# A nanobody against a YCII-related domain-containing protein

This site on a YCII-related domain-containing protein posed a mixed chemical problem. Nonpolar side chains from helix, strand and loop lay beside a glutamate and an arginine, so a binder had to cover hydrophobic surface while accommodating charges that are costly to remove from water.

Target sequence: MTSEEHIEGLEGWFQPWNEHDLAARPLLKIGGTYTIYTGRLTEGEVATLGRLLLGLPGARPGSMGFFSDSSGDPCLEASFEPSGITIEGQASSEQWTAWDIAFRTAVEKAKLPRFPA

Starting nanobody sequence: QLQLQESGPGLVKPSETLSLTCTVSGGSVNGFLTRLGWIRQPPGKGLEWIGHILTGVFTKYNPSLENRVTISVDTSKNQFSLKLSSVTAADTAVYYCARSDTPDEPPDGLDFDYRGQGTLVTVSS

Here is the predicted structure of the unmutated complex.
Amino acid sequence: MTSEEHIEGLEGWFQPWNEHDLAARPLLKIGGTYTIYTGRLTEGEVATLGRLLLGLPGARPGSMGFFSDSSGDPCLEASFEPSGITIEGQASSEQWTAWDIAFRTAVEKAKLPRFPA
Amino acid sequence: QLQLQESGPGLVKPSETLSLTCTVSGGSVNGFLTRLGWIRQPPGKGLEWIGHILTGVFTKYNPSLENRVTISVDTSKNQFSLKLSSVTAADTAVYYCARSDTPDEPPDGLDFDYRGQGTLVTVSS
Repeated sequence: MTSEEHIEGLEGWFQPWNEHDLAARPLLKIGGTYTIYTGRLTEGEVATLGRLLLGLPGARPGSMGFFSDSSGDPCLEASFEPSGITIEGQASSEQWTAWDIAFRTAVEKAKLPRFPA
Repeated sequence: QLQLQESGPGLVKPSETLSLTCTVSGGSVNGFLTRLGWIRQPPGKGLEWIGHILTGVFTKYNPSLENRVTISVDTSKNQFSLKLSSVTAADTAVYYCARSDTPDEPPDGLDFDYRGQGTLVTVSS
């Protein structure tokens, strides 16, 4: 059994940039893209996506960062890209799992379009 | 405290491209509900919305200008910019950069939470 089989964020519409990063310990290296066509969203859908991202675990007001490391810097940072929403950084397995589950749940509830990775 | 500061040439020749930069301090140009915009006021006239970019991905421009305008964001410098091509004397105005962090689009495009001091750009030979 590999760590990839236990990582919920790898299914369907999340493309990790490096498949081995999610096996690292004690902190996971996070780098990947959720395949949401941001370029095809309406302005209202972009605002909806922004609002749900601010509601995710560890969201930092006024930025696209999540959680804080010991230096006060964000552990994870999101970005809007034509290919989708990217997420990058380092986080504990607990932080990452909570974040990924929350994000996927919120996107599904908002019925935003997603594409297979 | 969040602040916006316009910069760029104050004089532009006709047919050339007007290029302005807005530097943001006290906050990031990246934000999930951040709307970054440009407004101008020609001499003796009211304010005119030029356009905005929402969350770095959704651009909307004044239809009268959309063929000539580009708004872009440079996250590495914490700046956003305006380029207005093929300028004429009618483009002489005080140009303001602007920002809001609310989900609602302003009805006329002019009601932003923050606005820079403005910079005069004159189009002249």

All structures and effects on binding were computational predictions, not measurements. Numbering ran sequentially along each chain, without an antibody scheme.

Initially, binder F32 and L33 in CDR1 lay against the target helix around G50, while binder L54, T55 and V57 in CDR2 covered target V46, A47 and F80. Binder R35 and H52 engaged target E43. Each candidate was built from and compared with the working design, the best sequence so far.

## 1. N30D and T55I

The candidate carrying N30D and T55I ranked lower. Binder N30 had touched target M64, and binder T55 target F80. No reliable binding geometry emerged, so neither the added charge nor the lost hydroxyl could be blamed.

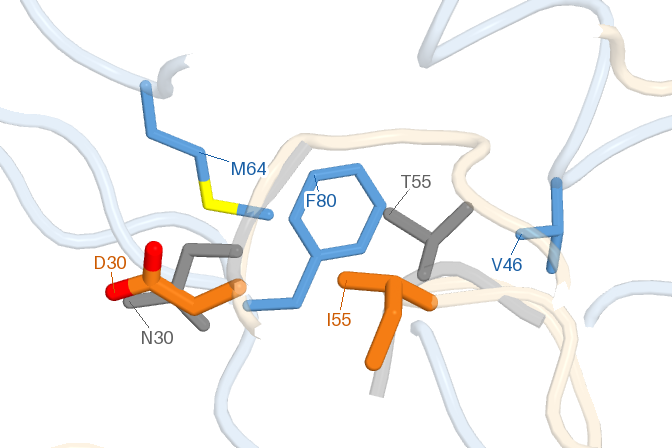
T55I and N30D overlaid on the earlier pose near target V46, M64 and F80, with old side chains gray, new ones orange and target residues blue. These views use one predicted model apiece and draw its polar contacts as dashes; only those that persist from model to model count as bonds in the text.

## 2. V57W and F58N

Together, V57W and F58N were expected to reduce affinity. The valine had contacted target V46 and F80, the phenylalanine target T42 and E43. Crowding or lost aromatic coverage was plausible, but the new arrangement was uncertain.

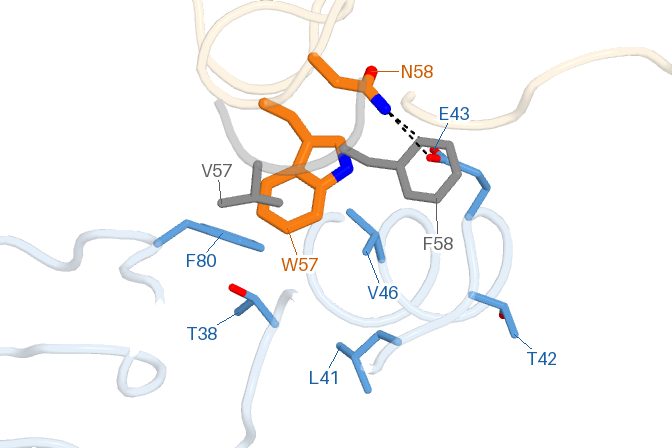
V57W and F58N near target T42, E43, V46 and F80.

## 3. N30F and L54K

N30F with L54K was predicted to destabilize the complex. Binder L54 had covered target V46 and A47, a nonpolar surface offering lysine little compensation for shedding water. That explanation remained tentative, since the binder could not be placed confidently and its contact with target M64 had also been edited.

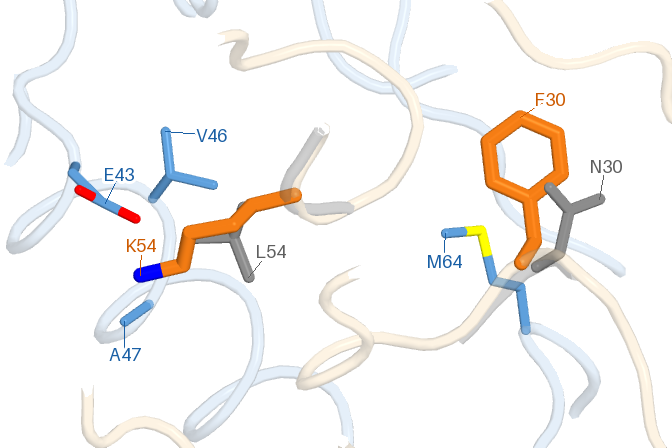
N30F and L54K overlaid on the earlier pose near target V46, A47 and M64.

## 4. T55F and P103Q

Combining T55F and P103Q lowered the ranking. Binder T55 had rested on target F80, while binder P103 in CDR3 only grazed target A47 and R51. Without a dependable pose, the loss went unexplained.

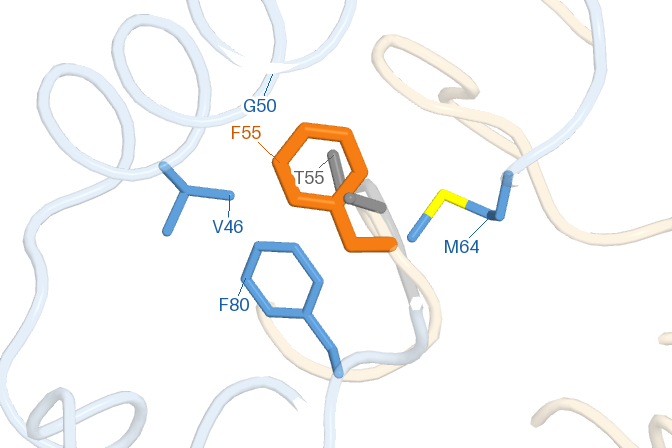
T55F near target V46, G50, M64 and F80.

## 5. T55W

T55W alone ranked about the same and was not retained. The indole kept threonine's contact with target F80 and also reached L49, L53 and M64. However, binder N30, F32 and L33 lost contact with target M64, F80 and A47, respectively, suggesting that packing had merely been redistributed.

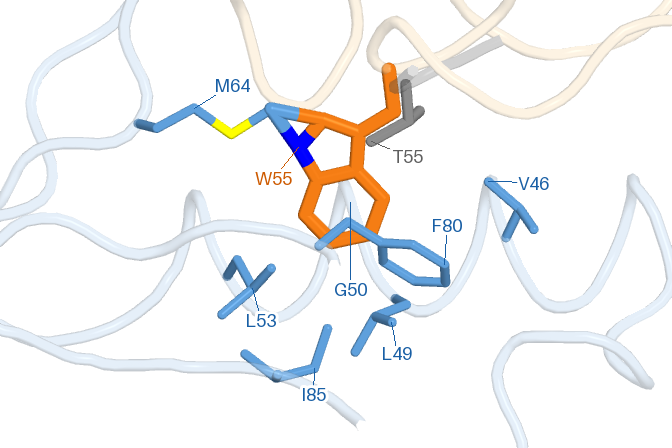
T55W near target L49, L53, M64 and F80.

## 6. P103D

P103D was expected to enhance affinity and entered the working design. Like the proline, the aspartate only brushed target R51. Opposite charges attract without close packing, so electrostatics offered a plausible explanation, although no salt bridge appeared in this model.

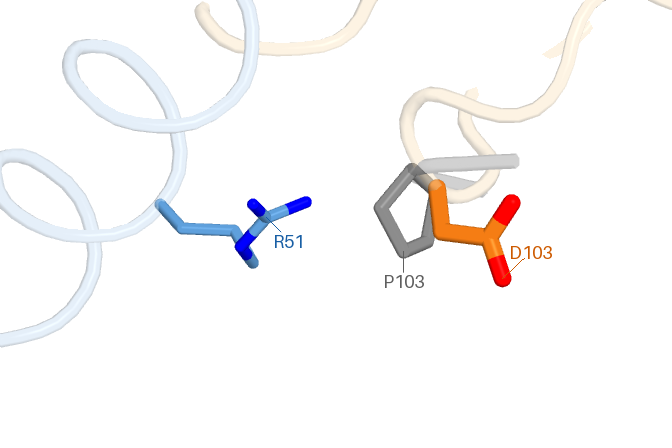
P103D beside target R51.

## 7. N30L and F32L

N30L with F32L ranked higher, and both edits were kept. Binder L30 still met target M64, now with a nonpolar side chain suited to methionine. Binder L32 lost the ring's contacts with target G50, A78 and F80, but retained L53, L54, M64 and F66 and formed a backbone hydrogen bond with target S63. Either edit could have supplied the gain.

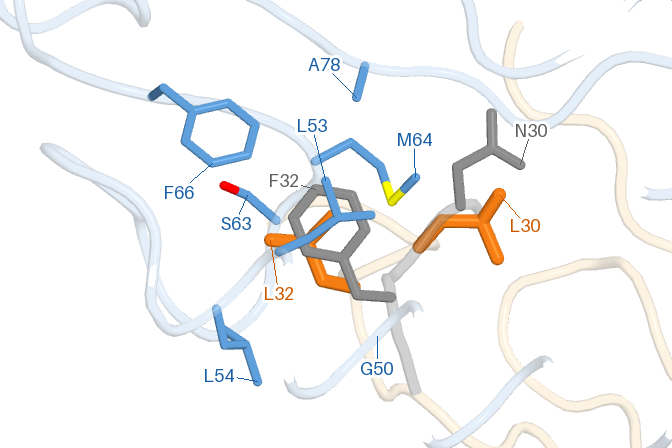
F32L and N30L near target L53, L54, S63, M64 and F66.

## 8. L54R and F58Y

L54R and F58Y were predicted to destabilize the complex severely, and no trustworthy pose resulted. A cation again replaced the leucine over target V46 and A47, consistent with a penalty for burying charge. The hydroxyl added to the ring that had met target T42 and E43 might also have contributed.

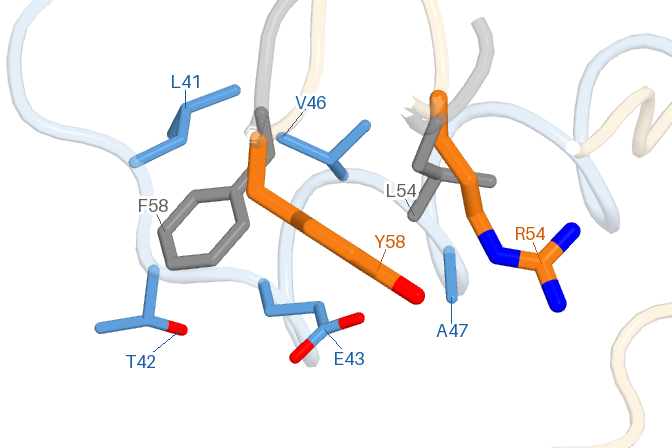
L54R and F58Y overlaid on the earlier pose near target T42, E43, V46 and A47.

## 9. G31A and V57E

The pair G31A and V57E ranked lower. Binder A31 packed against target G62 and S63, which glycine had only skimmed, and binder T55 gained target M64. Binder E57, like valine, lay against target F80. A carboxylate beside that nonpolar ring may have outweighed the added packing.

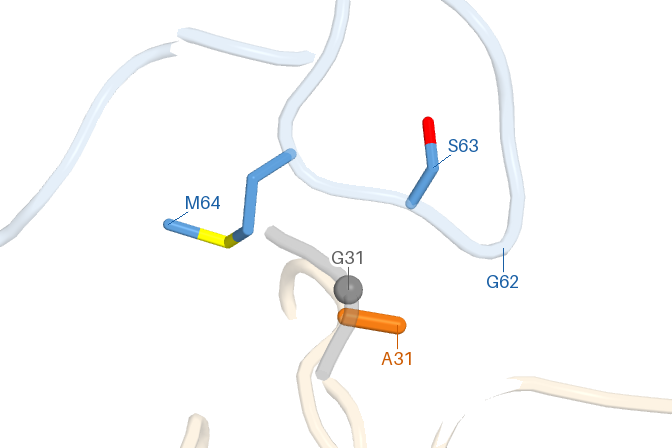
G31A beside target G62, S63 and M64.

## 10. L30Q and L32H

L30Q with L32H was expected to reduce affinity sharply. The leucines had together covered target L53, L54, M64 and F66. Polar replacements probably suited this hydrophobic patch poorly, although their contacts could not be assigned reliably.

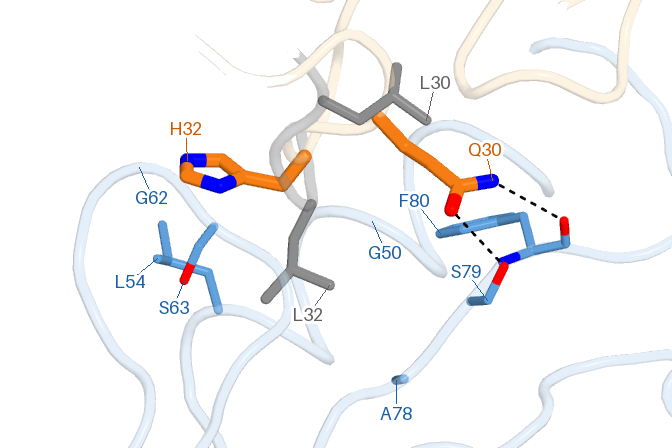
L32H and L30Q near target G50, L54, S63 and F80.

## 11. S28D

The single edit S28D ranked far lower. Serine had lightly touched target G62 and S63, whereas the candidate adopted a different pose with its aspartate against target E43. Repulsion between these acids may have contributed, but did not explain why the binder moved.

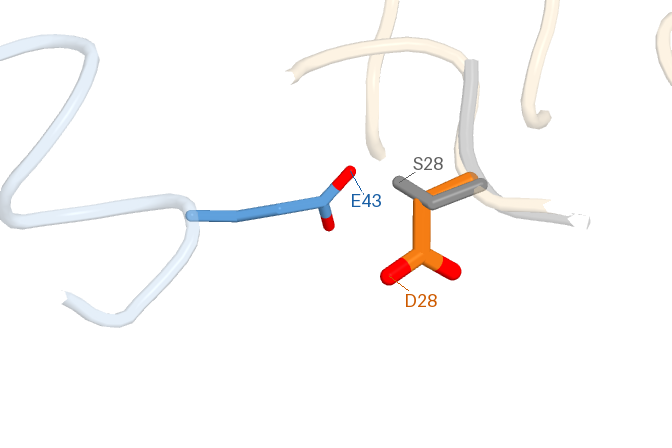
S28D near target E43, with the old binder overlaid on the new pose.

## 12. L32F and V57F

L32F and V57F were predicted to stabilize the complex and were carried forward. The restored binder F32 regained target G50 and A78, though the backbone bond to target S63 disappeared. Binder F57 reached beyond target F80 to T38 and E81, and binder F58 gained target V46. Broader coverage probably helped, but neither ring's contribution was isolated.

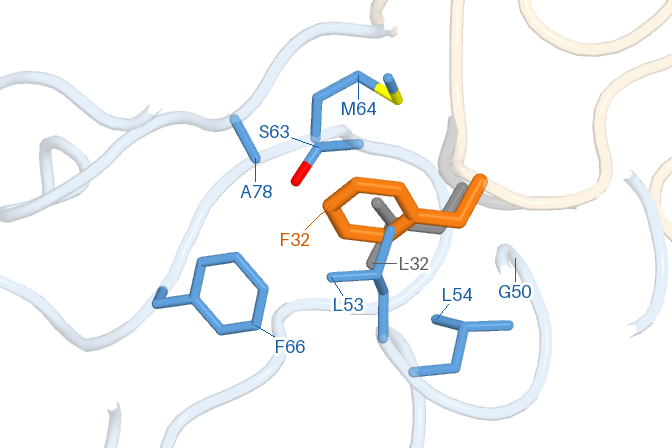
L32F near target G50, L53, L54, M64, F66 and A78.

## 13. S28P and L30Y

With S28P and L30Y, the candidate ranked higher and became the working design. Binder P28 settled against target S63, whereas serine had grazed G62, and binder Y30 maintained contact with target M64. Binder F32 lost target A78 but recovered the backbone bond to S63. Proline's rigidity or tyrosine's broad face may have helped seat CDR1.

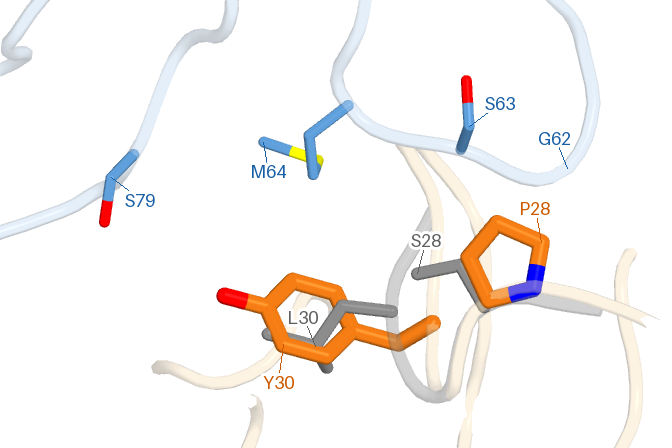
L30Y and S28P near target G62, S63 and M64.

## 14. L54F and D103I

For L54F with D103I, a large reduction in affinity was predicted. Binder D103 had by now formed a salt bridge with target R51, which isoleucine could only touch. Binder F54 contacted target E43 in place of V46, and binder R35 and H52 lost their bonds to that glutamate. Leaving both target charges less well compensated probably explained the loss.

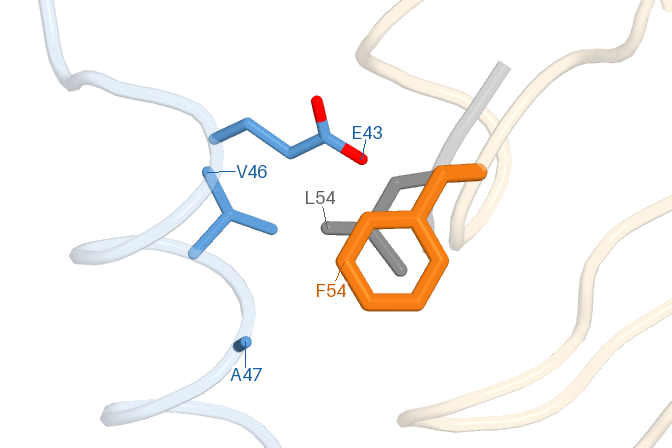
L54F near target E43, V46 and A47.

## 15. F32H and F57I

F32H combined with F57I ranked far lower. Binder I57 still met target T38, V46 and F80, while binder H32 kept most contacts and added a hydrogen bond to the target S63 backbone. Binder L33 lost target R51. These modest shifts hardly explained the drop, which may have reflected burial of a polar imidazole.

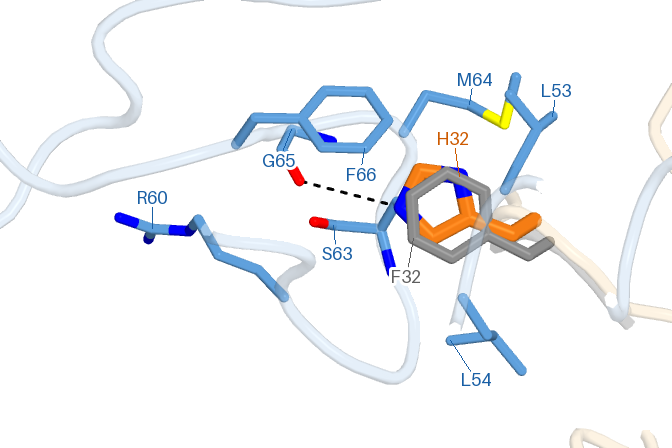
F32H near target L53, L54, S63, M64 and F66.

## 16. T55N and D104G

T55N and D104G were predicted to destabilize the complex. Binder N55 kept target F80, lost M64 and hydrogen-bonded to the backbone of V46. Binder position 104 made no persistent contact before or after. Desolvating the amide or loosening CDR3 might have cost more than the new bond returned.

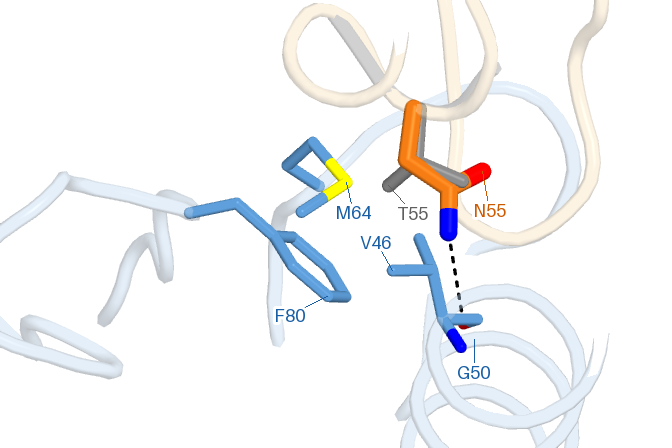
T55N near target V46, M64 and F80.

## What the target asked of a binder

Candidate 13 was the best overall. It carried S28P, N30Y, V57F and P103D relative to the start, ranked far higher and had a confidently predicted interface.

Final sequence: QLQLQESGPGLVKPSETLSLTCTVSGGPVYGFLTRLGWIRQPPGKGLEWIGHILTGFFTKYNPSLENRVTISVDTSKNQFSLKLSSVTAADTAVYYCARSDTDDEPPDGLDFDYRGQGTLVTVSS

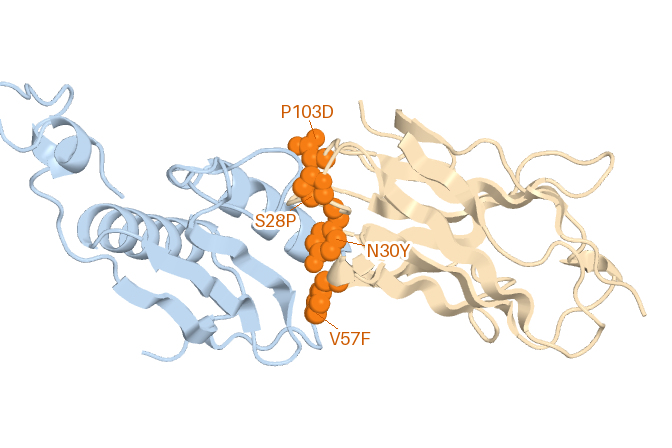
The final complex, with the target pale blue, the binder pale orange and side chains differing from the start as orange spheres.

The predictions favored a hydrophobic center with complementary charges beside it. Binder position 32 suited phenylalanine or leucine against target L53, L54, M64 and F66, supported by binder L33 on the helix and P28 and Y30 on the loop. In CDR2, the preferred combination placed binder L54 over target V46 and A47, T55 and aromatic F57 against target F80, and F58 against target T42. Binder R35, H52 and K60 partnered target E43, while an acid at binder position 103 complemented target R51.

The predictions disfavored aspartate at binder position 28. On the less certain evidence of paired edits, they also disfavored histidine at 32, cationic or aromatic residues at 54 and glutamate at 57. Extra contacts alone did not ensure a higher rank: the best candidate covered the nonpolar surface while keeping both target charges paired.